Interviewer: How does a binder grip a site where exposed aromatic rings, which suit nonpolar partners, lie among charged side chains that need water or a countercharge? That is the problem a bacterial sugar phosphate isomerase/epimerase poses for this 89-residue minibinder.

The target sequence: MENRRTFLKKSLVGATAMALLPQAMQAARIKTQGVQLYTVRSDMDKDPTATLQKVAAIGYKEVELAGYREGKFYGKTPAEFRKLLGDNGLKAISGHVSTAVLKNGLNEMIEASATIGQKFIVCPFTAPQERKSLDDFKTLVELFSKTGEACKKAGIQFAYHNHAFEFDLVEGQMLFDYLLQNIPNDLMTMEMDIFWTVKAGQDPVAYFEKYPNRFALWHVKDMDKTEKKEFTEVGQGVIDFKKIFQNAGKAGMKHFFVEQDVCKRPPLESIKMSFDYLKKLKY

The starting binder: QDDPYDEEASYLAMRFYMAMDRGDAEEAQRFFEKVLKRQRKQAREMLENLVEFLKDKAKDRELVREFKRALGRDLRRFLPRRLLRELFQ

This is the structural model for those sequences.
């Protein structure tokens, strides 16, 4: 709630106080929701056309892709996939690609991403052998900086997406902080996965304060109430998304994507539950 | 053998490691099999990394048992016994 502005004017009377009341009484609302299609990966593998129709019918307007492989998206050419998105009123904001693609197929991937109108390219993972030492961290900084330069030339932003392991200490350093400290914002932003950050024992809001304007993308992913701290639908778990969204400005958040790695029900049903919760969320 | 770059195998390996990290032994096994069909060297590397992961998680006995159930045969098939000694005692 935007309460901090309302009580300032106790000693004031008249039109100024009246002009402030409506603004102070309104909470912010989420206007546009995105979904990471990894959540519905089985449905996308079977029938991308039908699945995207259902995603759009729920009310999602933005998607993040997980199916780029060898110049295609979910088996479709960039031109074909762009048409499929347009037919459903969907925008592909970002897409996940492996470090192998960054090393061996970067220009083709950037061209394909530009063709579908993608604004971000995201590396969601580093394999264990890529992060065993500080020398490995330096190699990742070089790779991601080179990727960021190429993306920037094409008008696309590069991002890294975390899991929990980026907060493990390697020679006294966390990979998460190391990347933020050694790669400037114009070459790499972060896609913070809220679930994995909390699972690693870290506070997302503290990170937004420590590195302001560095978290342009979020995965909005909730954690259940069990001791195992497993995935659940947004709003059914323990993560205080009201507080998270209240800090979107400090983070520099531009887009977010609902995601749920494992669903105990049909995944399309899970993303509808998450959509409905976030539609009602006041922050 | 000099295996050429295989983007699909790299994608499948990423899926294996993501499943491993979240403790999903059955999904990890499924993606191991898919990588094995394409790139035996990479599949072996994945099993070596799994051994290191399980050693780091040795206190979580249920997790270790789930992975031994799902991938124990493959571990014994593809890795030398000395790497597996602590897991299969």
């Amino acid at each position: 709630m935007e309460n901090r502005r309302t009580f300032l004017k106790k000693s004031l009377v008249g039109a100024t106080a009246m002009a402030l009341l409506p603004q102070a009484m309104q909470a912010a609302r989420i206007k546009t929701q995105g979904v990471q299609l990894y959540t519905v990966r089985s449905d996308m593998d079977k029938d991308p056309t039908a699945t995207l129709q259902k995603v759009a019918a729920i009310g999602y307007k933005e998607v993040e892709l997980a199916g780029y492989r060898e110049g295609k998206f979910y088996g479709k050419t960039p031109a074909e996939f762009r048409k499929l998105l347009g037919d459903n009123g969907l925008k592909a904001i970002s897409g996940h690609v492996s470090t192998a693609v960054l090393k061996n197929g970067l220009n083709e991937m950037i061209e394909a991403s530009a063709t579908i109108g993608q604004k971000f390219i995201v590396c969601p993972f580093t394999a264990p052998q890529e992060r065993k030492s500080l020398d490995d961290f330096k190699t990742l900084v070089e790779l991601f900086s080179k990727t960021g330069e190429a993306c920037k030339k094409a008008g696309i932003q590069f991002a890294y997406h975390n899991h929990a392991f980026e907060f493990d200490l390697v020679e006294g350093q966390m990979l998460f902080d190391y990347l933020l400290q050694n790669i400037p914002n114009d070459l790499m932003t972060m896609e913070m996965d809220i679930f994995w950050t909390v699972k690693a024992g870290q506070d997302p809001v503290a990170y937004f304060e420590k590195y302001p304007n560095r978290f342009a993308l979020w995965h909005v992913k909730d954690m259940d109430k069990t001791e195992k701290k497993e995935f659940t639908e947004v709003g059914q778990g323990v993560i205080d998304f009201k507080k998270i969204f209240q800090n979107a400005g400090k983070a520099g958040m531009k887009h977010f994507f609902v995601e749920q790695d494992v669903c105990k029900r049909p995944p399309l049903e899970s993303i509808k539950m998450s959509f409905d919760y976030l539609k009602k969320l006041k922050y | 053998q000099d295996d050429p770059y295989d983007e699909e195998a790299s994608y499948l390996a990423m899926r294996f490691y993501m499943a491993m990290d979240r403790g999903d032994a059955e999904e990890a096994q499924r993606f191991f099999e898919k990588v094995l069909k394409r790139q035996r060297k990479q599949a072996r590397e994945m099993l070596e990394n799994l051994v290191e992961f399980l050693k780091d998680k040795a206190k979580d006995r249920e997790l270790v048992r789930e992975f031994k159930r799902a991938l124990g045969r493959d571990l014994r098939r593809f890795l030398p016994r000395r790497l597996l000694r602590e897991l299969f005692q």

Designer: In the starting design, our first baseline, helix 1 stretches from the target's Arg69, past Phe125, to Tyr38 and Trp196. Every structure and effect on binding here comes from computation, not experiment.

Interviewer: What happens when the binder takes glutamate 8 to proline, arginine 22 to histidine and glutamate 27 to leucine?

Designer: The mutant is predicted to bind far more weakly, with no reliable placement. In the baseline, Glu8 forms a salt bridge with target Arg69, and Arg22 rests against target Trp196 and Phe231. Proline removes that bridge and may distort helix 1, but no edit is isolated.

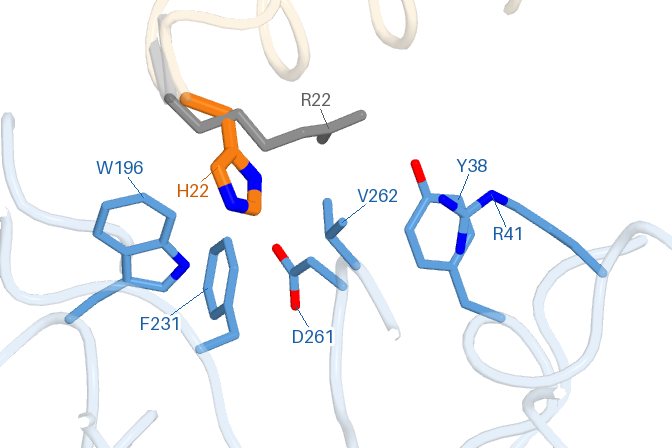
Arginine 22 to histidine, overlaid on the baseline pose, with the old side chain gray, the new one orange and target residues, including Trp196 and Phe231, blue. These views use one predicted model apiece and draw its polar contacts as dashes; the text counts only contacts that most of the models share.

Interviewer: And glutamate 7 to lysine, glutamate 8 to glutamine and arginine 22 to phenylalanine?

Designer: The modelled interface deteriorates sharply, leaving the pose uncertain. Baseline Glu7 hydrogen-bonds to the backbone of target Glu70. Removing both acids and adding a positive charge near target Arg69 may be costly, as may replacing Arg22.

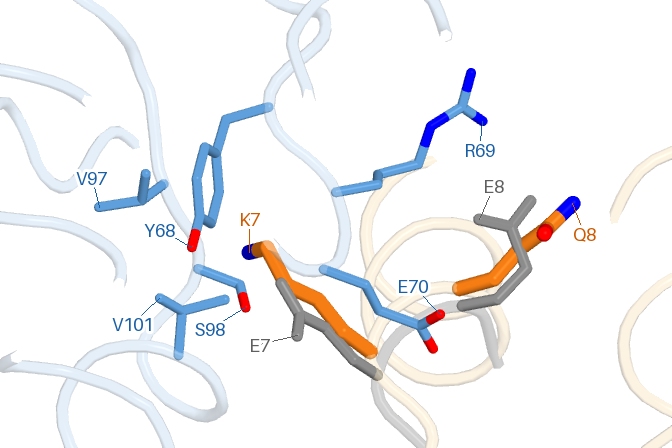
Glutamate 7 to lysine and glutamate 8 to glutamine, overlaid on the baseline pose near target Arg69 and Glu70.

Interviewer: What about aspartate 2 to glutamate, aspartate 21 to glutamate and glutamate 52 to aspartate?

Designer: This mutant is predicted to bind more tightly and becomes the baseline. On helix 1, Asp21 only grazes the target, whereas Glu21 lies against target Phe125 and Phe165 and forms a salt bridge with Arg131. The extra methylene plausibly supplies the reach. Binder positions 2 and 52 make no lasting contact, though they could still contribute.

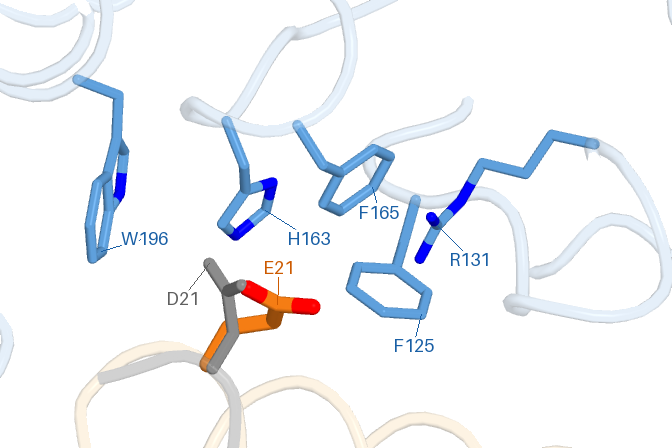
Aspartate 21 to glutamate, with target Phe125, Arg131 and Phe165.

Interviewer: Tyrosine 11 to histidine, glutamate 27 to lysine and asparagine 49 to arginine?

Designer: Predicted binding is much weaker, and the placement is unresolved. Baseline Tyr11 touches target Arg69, while Asn49, on helix 3, hydrogen-bonds to target Gln129. Both interactions are at risk, and Lys27 may repel target Arg41.

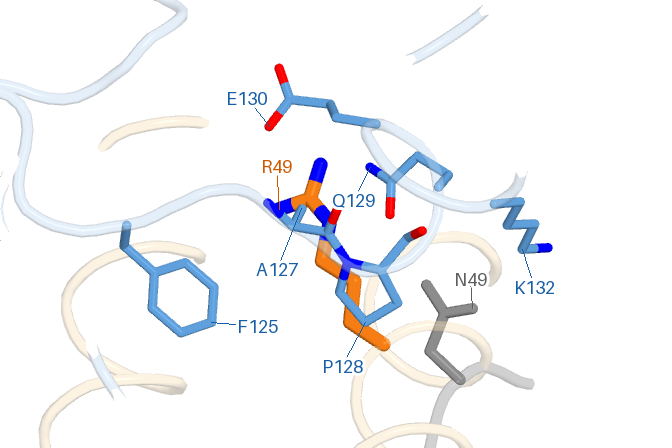
Asparagine 49 to arginine, overlaid on the baseline pose near target Pro128 and Gln129.

Interviewer: How do glutamate 8 to aspartate, serine 10 to valine and arginine 22 to lysine fare?

Designer: The modelled interface deteriorates greatly, without a dependable pose. Charges are preserved, so geometry may matter. Aspartate has less reach toward target Arg69, and lysine lacks the branched head of Arg22, which now hydrogen-bonds to target Tyr38. Valine also removes a hydroxyl near target Ala100.

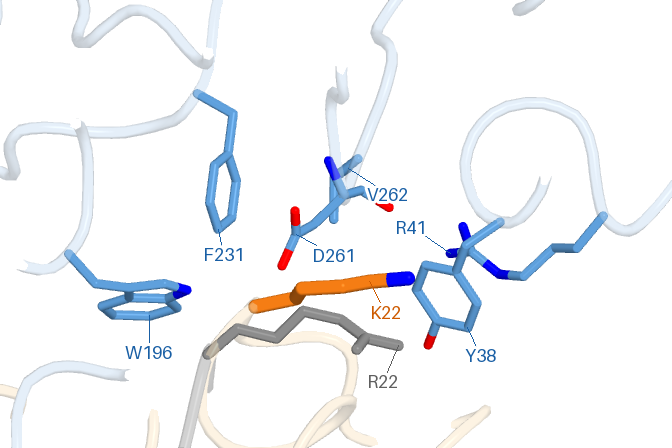
Arginine 22 to lysine, overlaid on the baseline pose near target Tyr38 and Trp196.

Interviewer: Take methionine 14 to leucine, glutamate 21 to lysine and glutamate 27 to leucine.

Designer: That mutant is predicted to bind far more weakly and cannot be placed with confidence. The baseline's flexible Met14 fits against target Ser98, Pro124 and Phe125, where branched leucine might fit poorly. Lys21 also reverses the charge facing target Arg131.

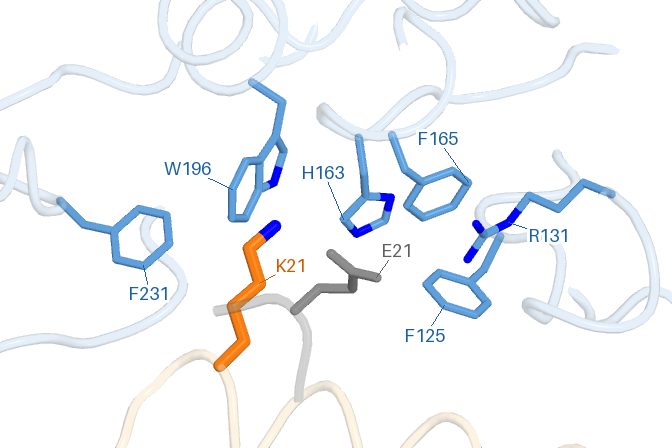
Glutamate 21 to lysine, overlaid on the baseline pose near target Arg131 and Phe165.

Interviewer: What of glutamate 7 to alanine, tyrosine 17 to leucine and arginine 22 to lysine?

Designer: Much weaker binding is predicted, with no trustworthy pose. Baseline Tyr17 covers target Phe125, Ala127 and Pro128, and leucine offers less flat surface. Alanine's side chain cannot hydrogen-bond to target Glu70, and Arg22 is lost again. Any of these could matter.

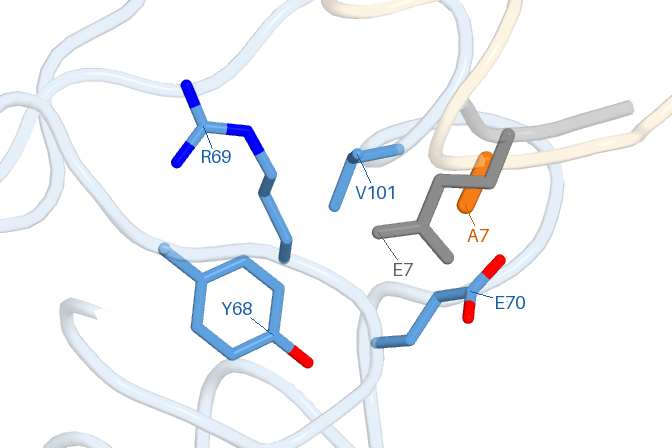
Glutamate 7 to alanine, with target Glu70 and Val101.

Interviewer: And tyrosine 17 to isoleucine, methionine 18 to phenylalanine and arginine 22 to tryptophan?

Designer: The modelled interface deteriorates severely, and the new contacts are unclear. Baseline Met18 lies against target Tyr38 and Phe125. Rigid rings at binder positions 18 and 22 may crowd this aromatic surface, while isoleucine gives up the ring of Tyr17.

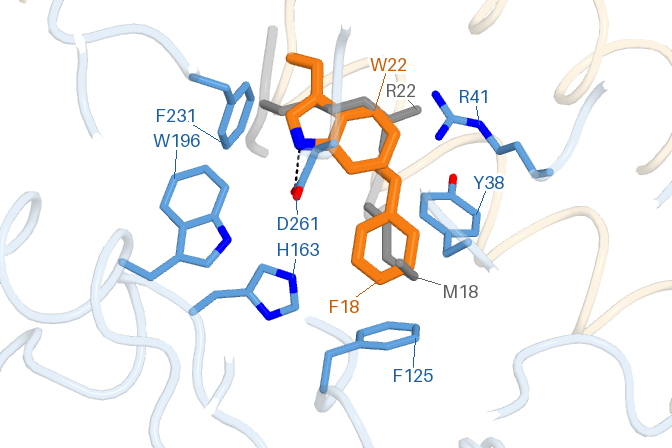
Arginine 22 to tryptophan and methionine 18 to phenylalanine, with target Tyr38, Phe125 and Trp196.

Interviewer: Tyrosine 17 to lysine, glutamate 21 to lysine and aspartate 24 to serine?

Designer: Predicted binding weakens greatly, with no settled placement. The lysines probably sacrifice ring packing against target Phe125 and charge pairing with Arg131. The binder's loop residue Asp24 only brushes target Val262, so it has less contact to lose.

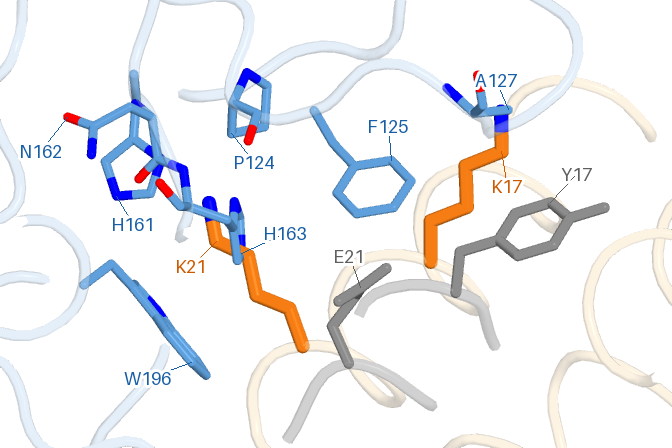
Tyrosine 17 to lysine and glutamate 21 to lysine, overlaid on the baseline pose near target Phe125 and His163.

Interviewer: What comes of tyrosine 11 to phenylalanine, arginine 15 to tyrosine and aspartate 56 to lysine?

Designer: The modelled interface improves, and all three edits carry forward. Phe11 keeps contact with target Arg69 and adds Gly67. Tyr15 still meets target Tyr38, gains a hydrogen bond to the backbone of Ala66, and removes a positive charge near Arg41, probably easing repulsion. Binder Lys56 has no persistent partner here, while Met14 loses target Phe125 and Met18 trades target Tyr38 for Pro124.

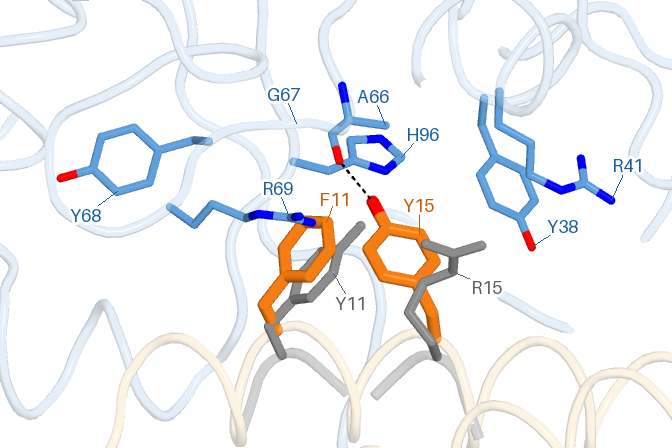
Tyrosine 11 to phenylalanine and arginine 15 to tyrosine, with target Tyr38, Arg41, Ala66 and Arg69.

Interviewer: And tyrosine 5 to histidine, serine 10 to glycine and glutamate 27 to serine?

Designer: The mutant is predicted to bind far more weakly. In the baseline, loop residue Tyr5 leans on target Ala100 and Asn104, while Glu27, on helix 2, now hydrogen-bonds to target Tyr38 and pairs with Arg41. None of the replacements holds a contact, and binder Glu7 lets go of target Glu70. Glycine may also loosen helix 1.

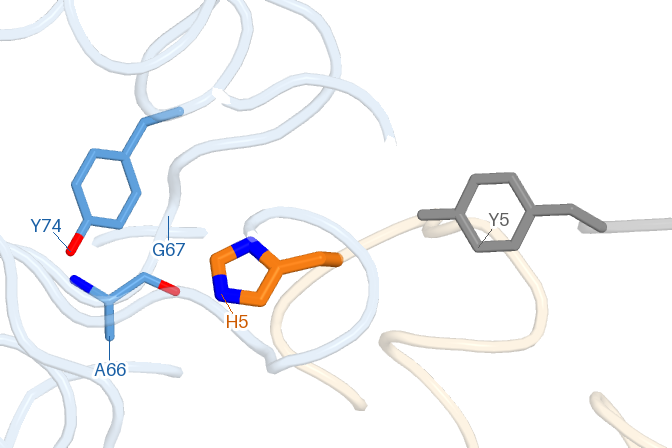
Tyrosine 5 to histidine, with the old binder overlaid on the new pose near target Ala66, Gly67 and Tyr74.

Interviewer: Phenylalanine 11 to lysine, arginine 22 to tryptophan and aspartate 52 to serine?

Designer: The modelled interface deteriorates sharply, and no reliable pose emerges. Lys11 would bring positive charge beside target Arg69, and tryptophan may not reproduce Arg22's hydrogen bond. Serine also removes the salt bridge that baseline Asp52 now makes with target Lys132.

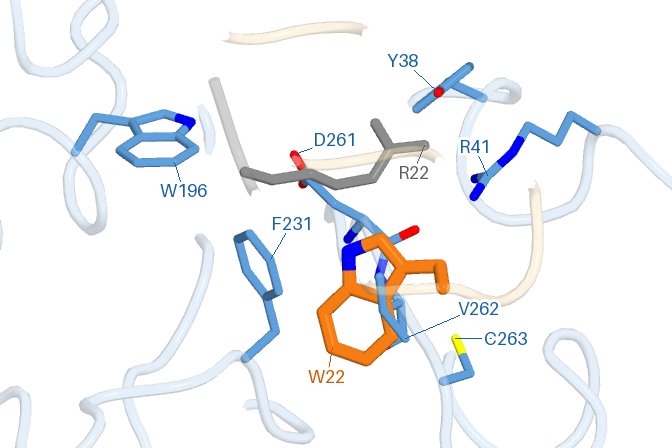
Arginine 22 to tryptophan, overlaid on the baseline pose near target Tyr38, Trp196 and Phe231.

Interviewer: How about serine 10 to aspartate, leucine 12 to histidine and glutamate 45 to leucine?

Designer: Tighter binding is predicted, making this the baseline. Where Ser10 only skims the surface, Asp10 hydrogen-bonds to target Ser98 and sits against Ala100. Binder His12 grazes target Arg69, which Glu7 now contacts too. On helix 3, Leu45 still touches target Gln129 but loses the hydrogen bond. Asp10 is a plausible contributor, although its effect is not isolated.

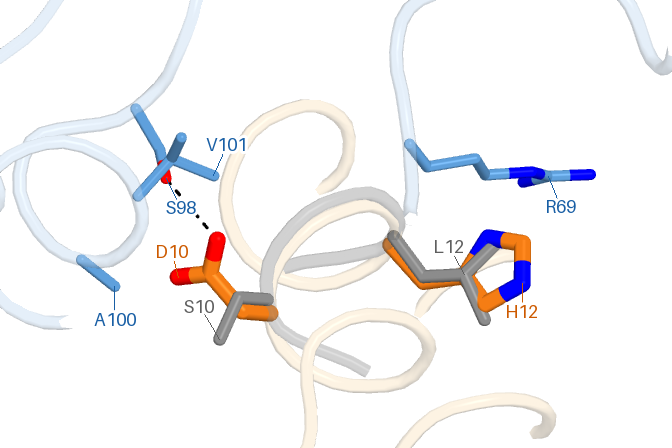
Serine 10 to aspartate and leucine 12 to histidine, with target Arg69, Ser98 and Ala100.

Interviewer: Consider glutamate 8 to tyrosine, phenylalanine 11 to glutamate and asparagine 49 to isoleucine.

Designer: This mutant is predicted to bind more weakly, in a shifted pose. Tyr8 loses the bridge to target Arg69, and Ile49 loses the hydrogen bond to target Gln129. Binder Glu11 hydrogen-bonds to target Ser98, and Asp10 takes over pairing with Arg69, but these gains apparently do not compensate.

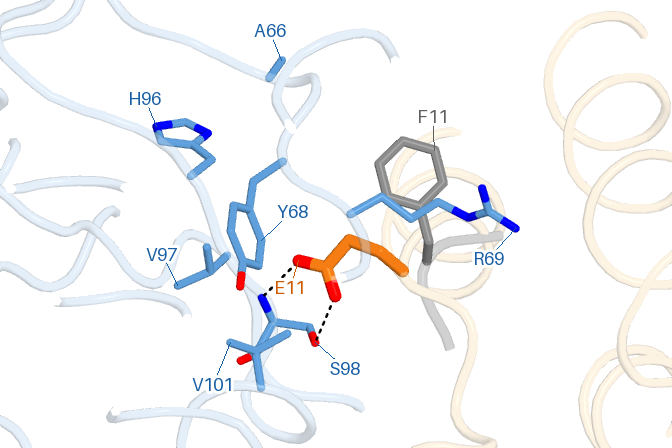
Phenylalanine 11 to glutamate, with target Arg69, Val97 and Ser98.

Interviewer: Phenylalanine 11 to valine, arginine 22 to isoleucine and asparagine 49 to serine?

Designer: The modelled interface deteriorates. Val11 keeps target Arg69 but loses Gly67. Ile22 meets target Phe231 and Asp261 but gives up Tyr38 and Trp196, and Ser49 no longer hydrogen-bonds to target Gln129. The smaller side chains seem to lack reach.

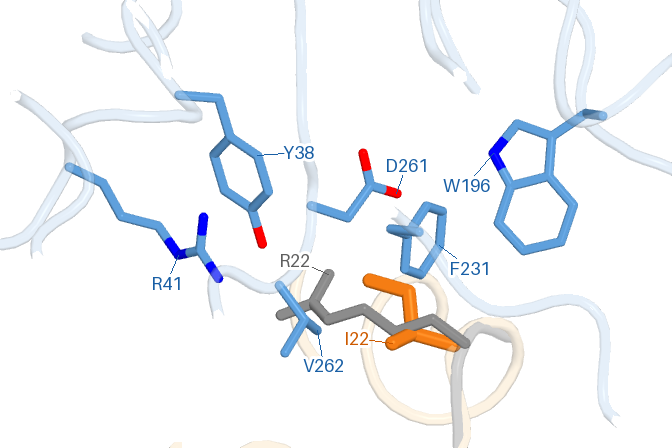
Arginine 22 to isoleucine, with target Tyr38, Phe231 and Asp261.

Interviewer: And phenylalanine 11 to threonine, tyrosine 15 to glycine and arginine 22 to tyrosine?

Designer: Weaker binding is predicted. Tyr22 spreads over the target's aromatic patch to Asp261 and Val262, but without the hydrogen bond to Tyr38. Thr11 scarcely reaches target Arg69, and Gly15 loses target Tyr38 and Ala66. These losses could mask any benefit from Tyr22.

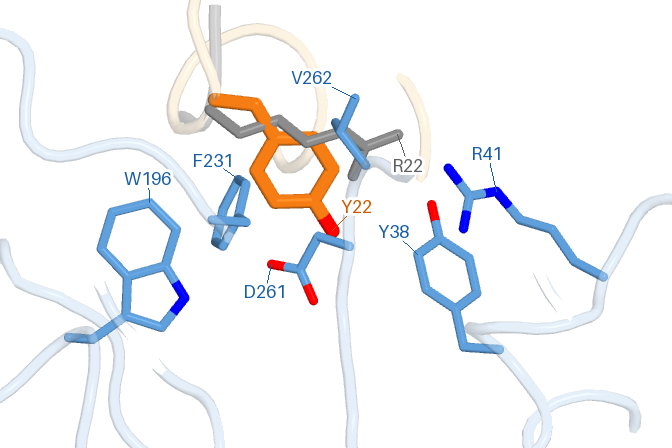
Arginine 22 to tyrosine, with target Tyr38, Trp196, Phe231 and Val262.

Interviewer: Which design comes out best overall?

Designer: The one carrying Glu2, Asp10, Phe11, His12, Tyr15, Glu21, Leu45, Asp52 and Lys56. It is predicted to bind far more tightly than the start, with a confidently modelled interface.

Its sequence: QEDPYDEEADFHAMYFYMAMERGDAEEAQRFFEKVLKRQRKQARLMLENLVDFLKKKAKDRELVREFKRALGRDLRRFLPRRLLRELFQ

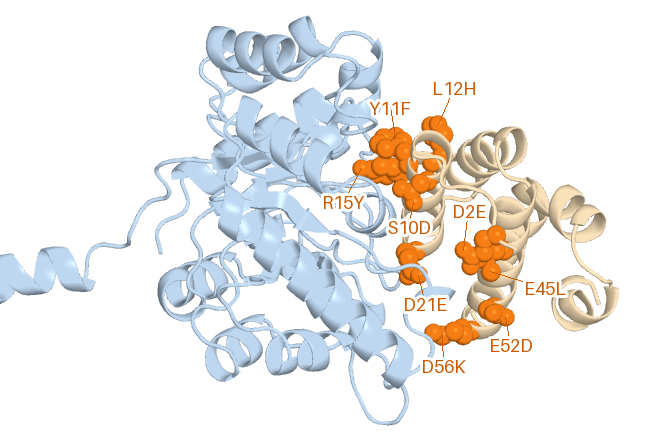
The final complex, with the target pale blue, the binder pale orange and side chains that differ from the start as orange spheres.

Interviewer: So what does this target want from a binder?

Designer: The predictions favor a helix with a nonpolar middle and polar ends. At one end, binder acids at 7, 8 and 10 engage the target's Glu70 backbone, Arg69 and Ser98. In the middle, rings at 11, 15 and 17 and methionines at 14 and 18 cover target Gly67, Tyr38 and the loop around Phe125. At the other end, binder Glu21 reaches target Phe165, though its Arg131 bridge does not persist, and Arg22 combines packing with a hydrogen bond to target Tyr38.

Around that helix, the favored design sets Tyr5 against target Ala100, and Leu45 and Asn49 against target Gln129. Binder Glu27, Lys56 and Glu62 pair with target Arg41, Asp168 and Lys228, respectively.

Because the edits come in groups, rules for single positions are tentative. Still, the predictions disfavor mutants that put lysine at 7, 11, 17 or 21, strip the central rings, or replace Glu8, Arg22, Glu27 or Asn49.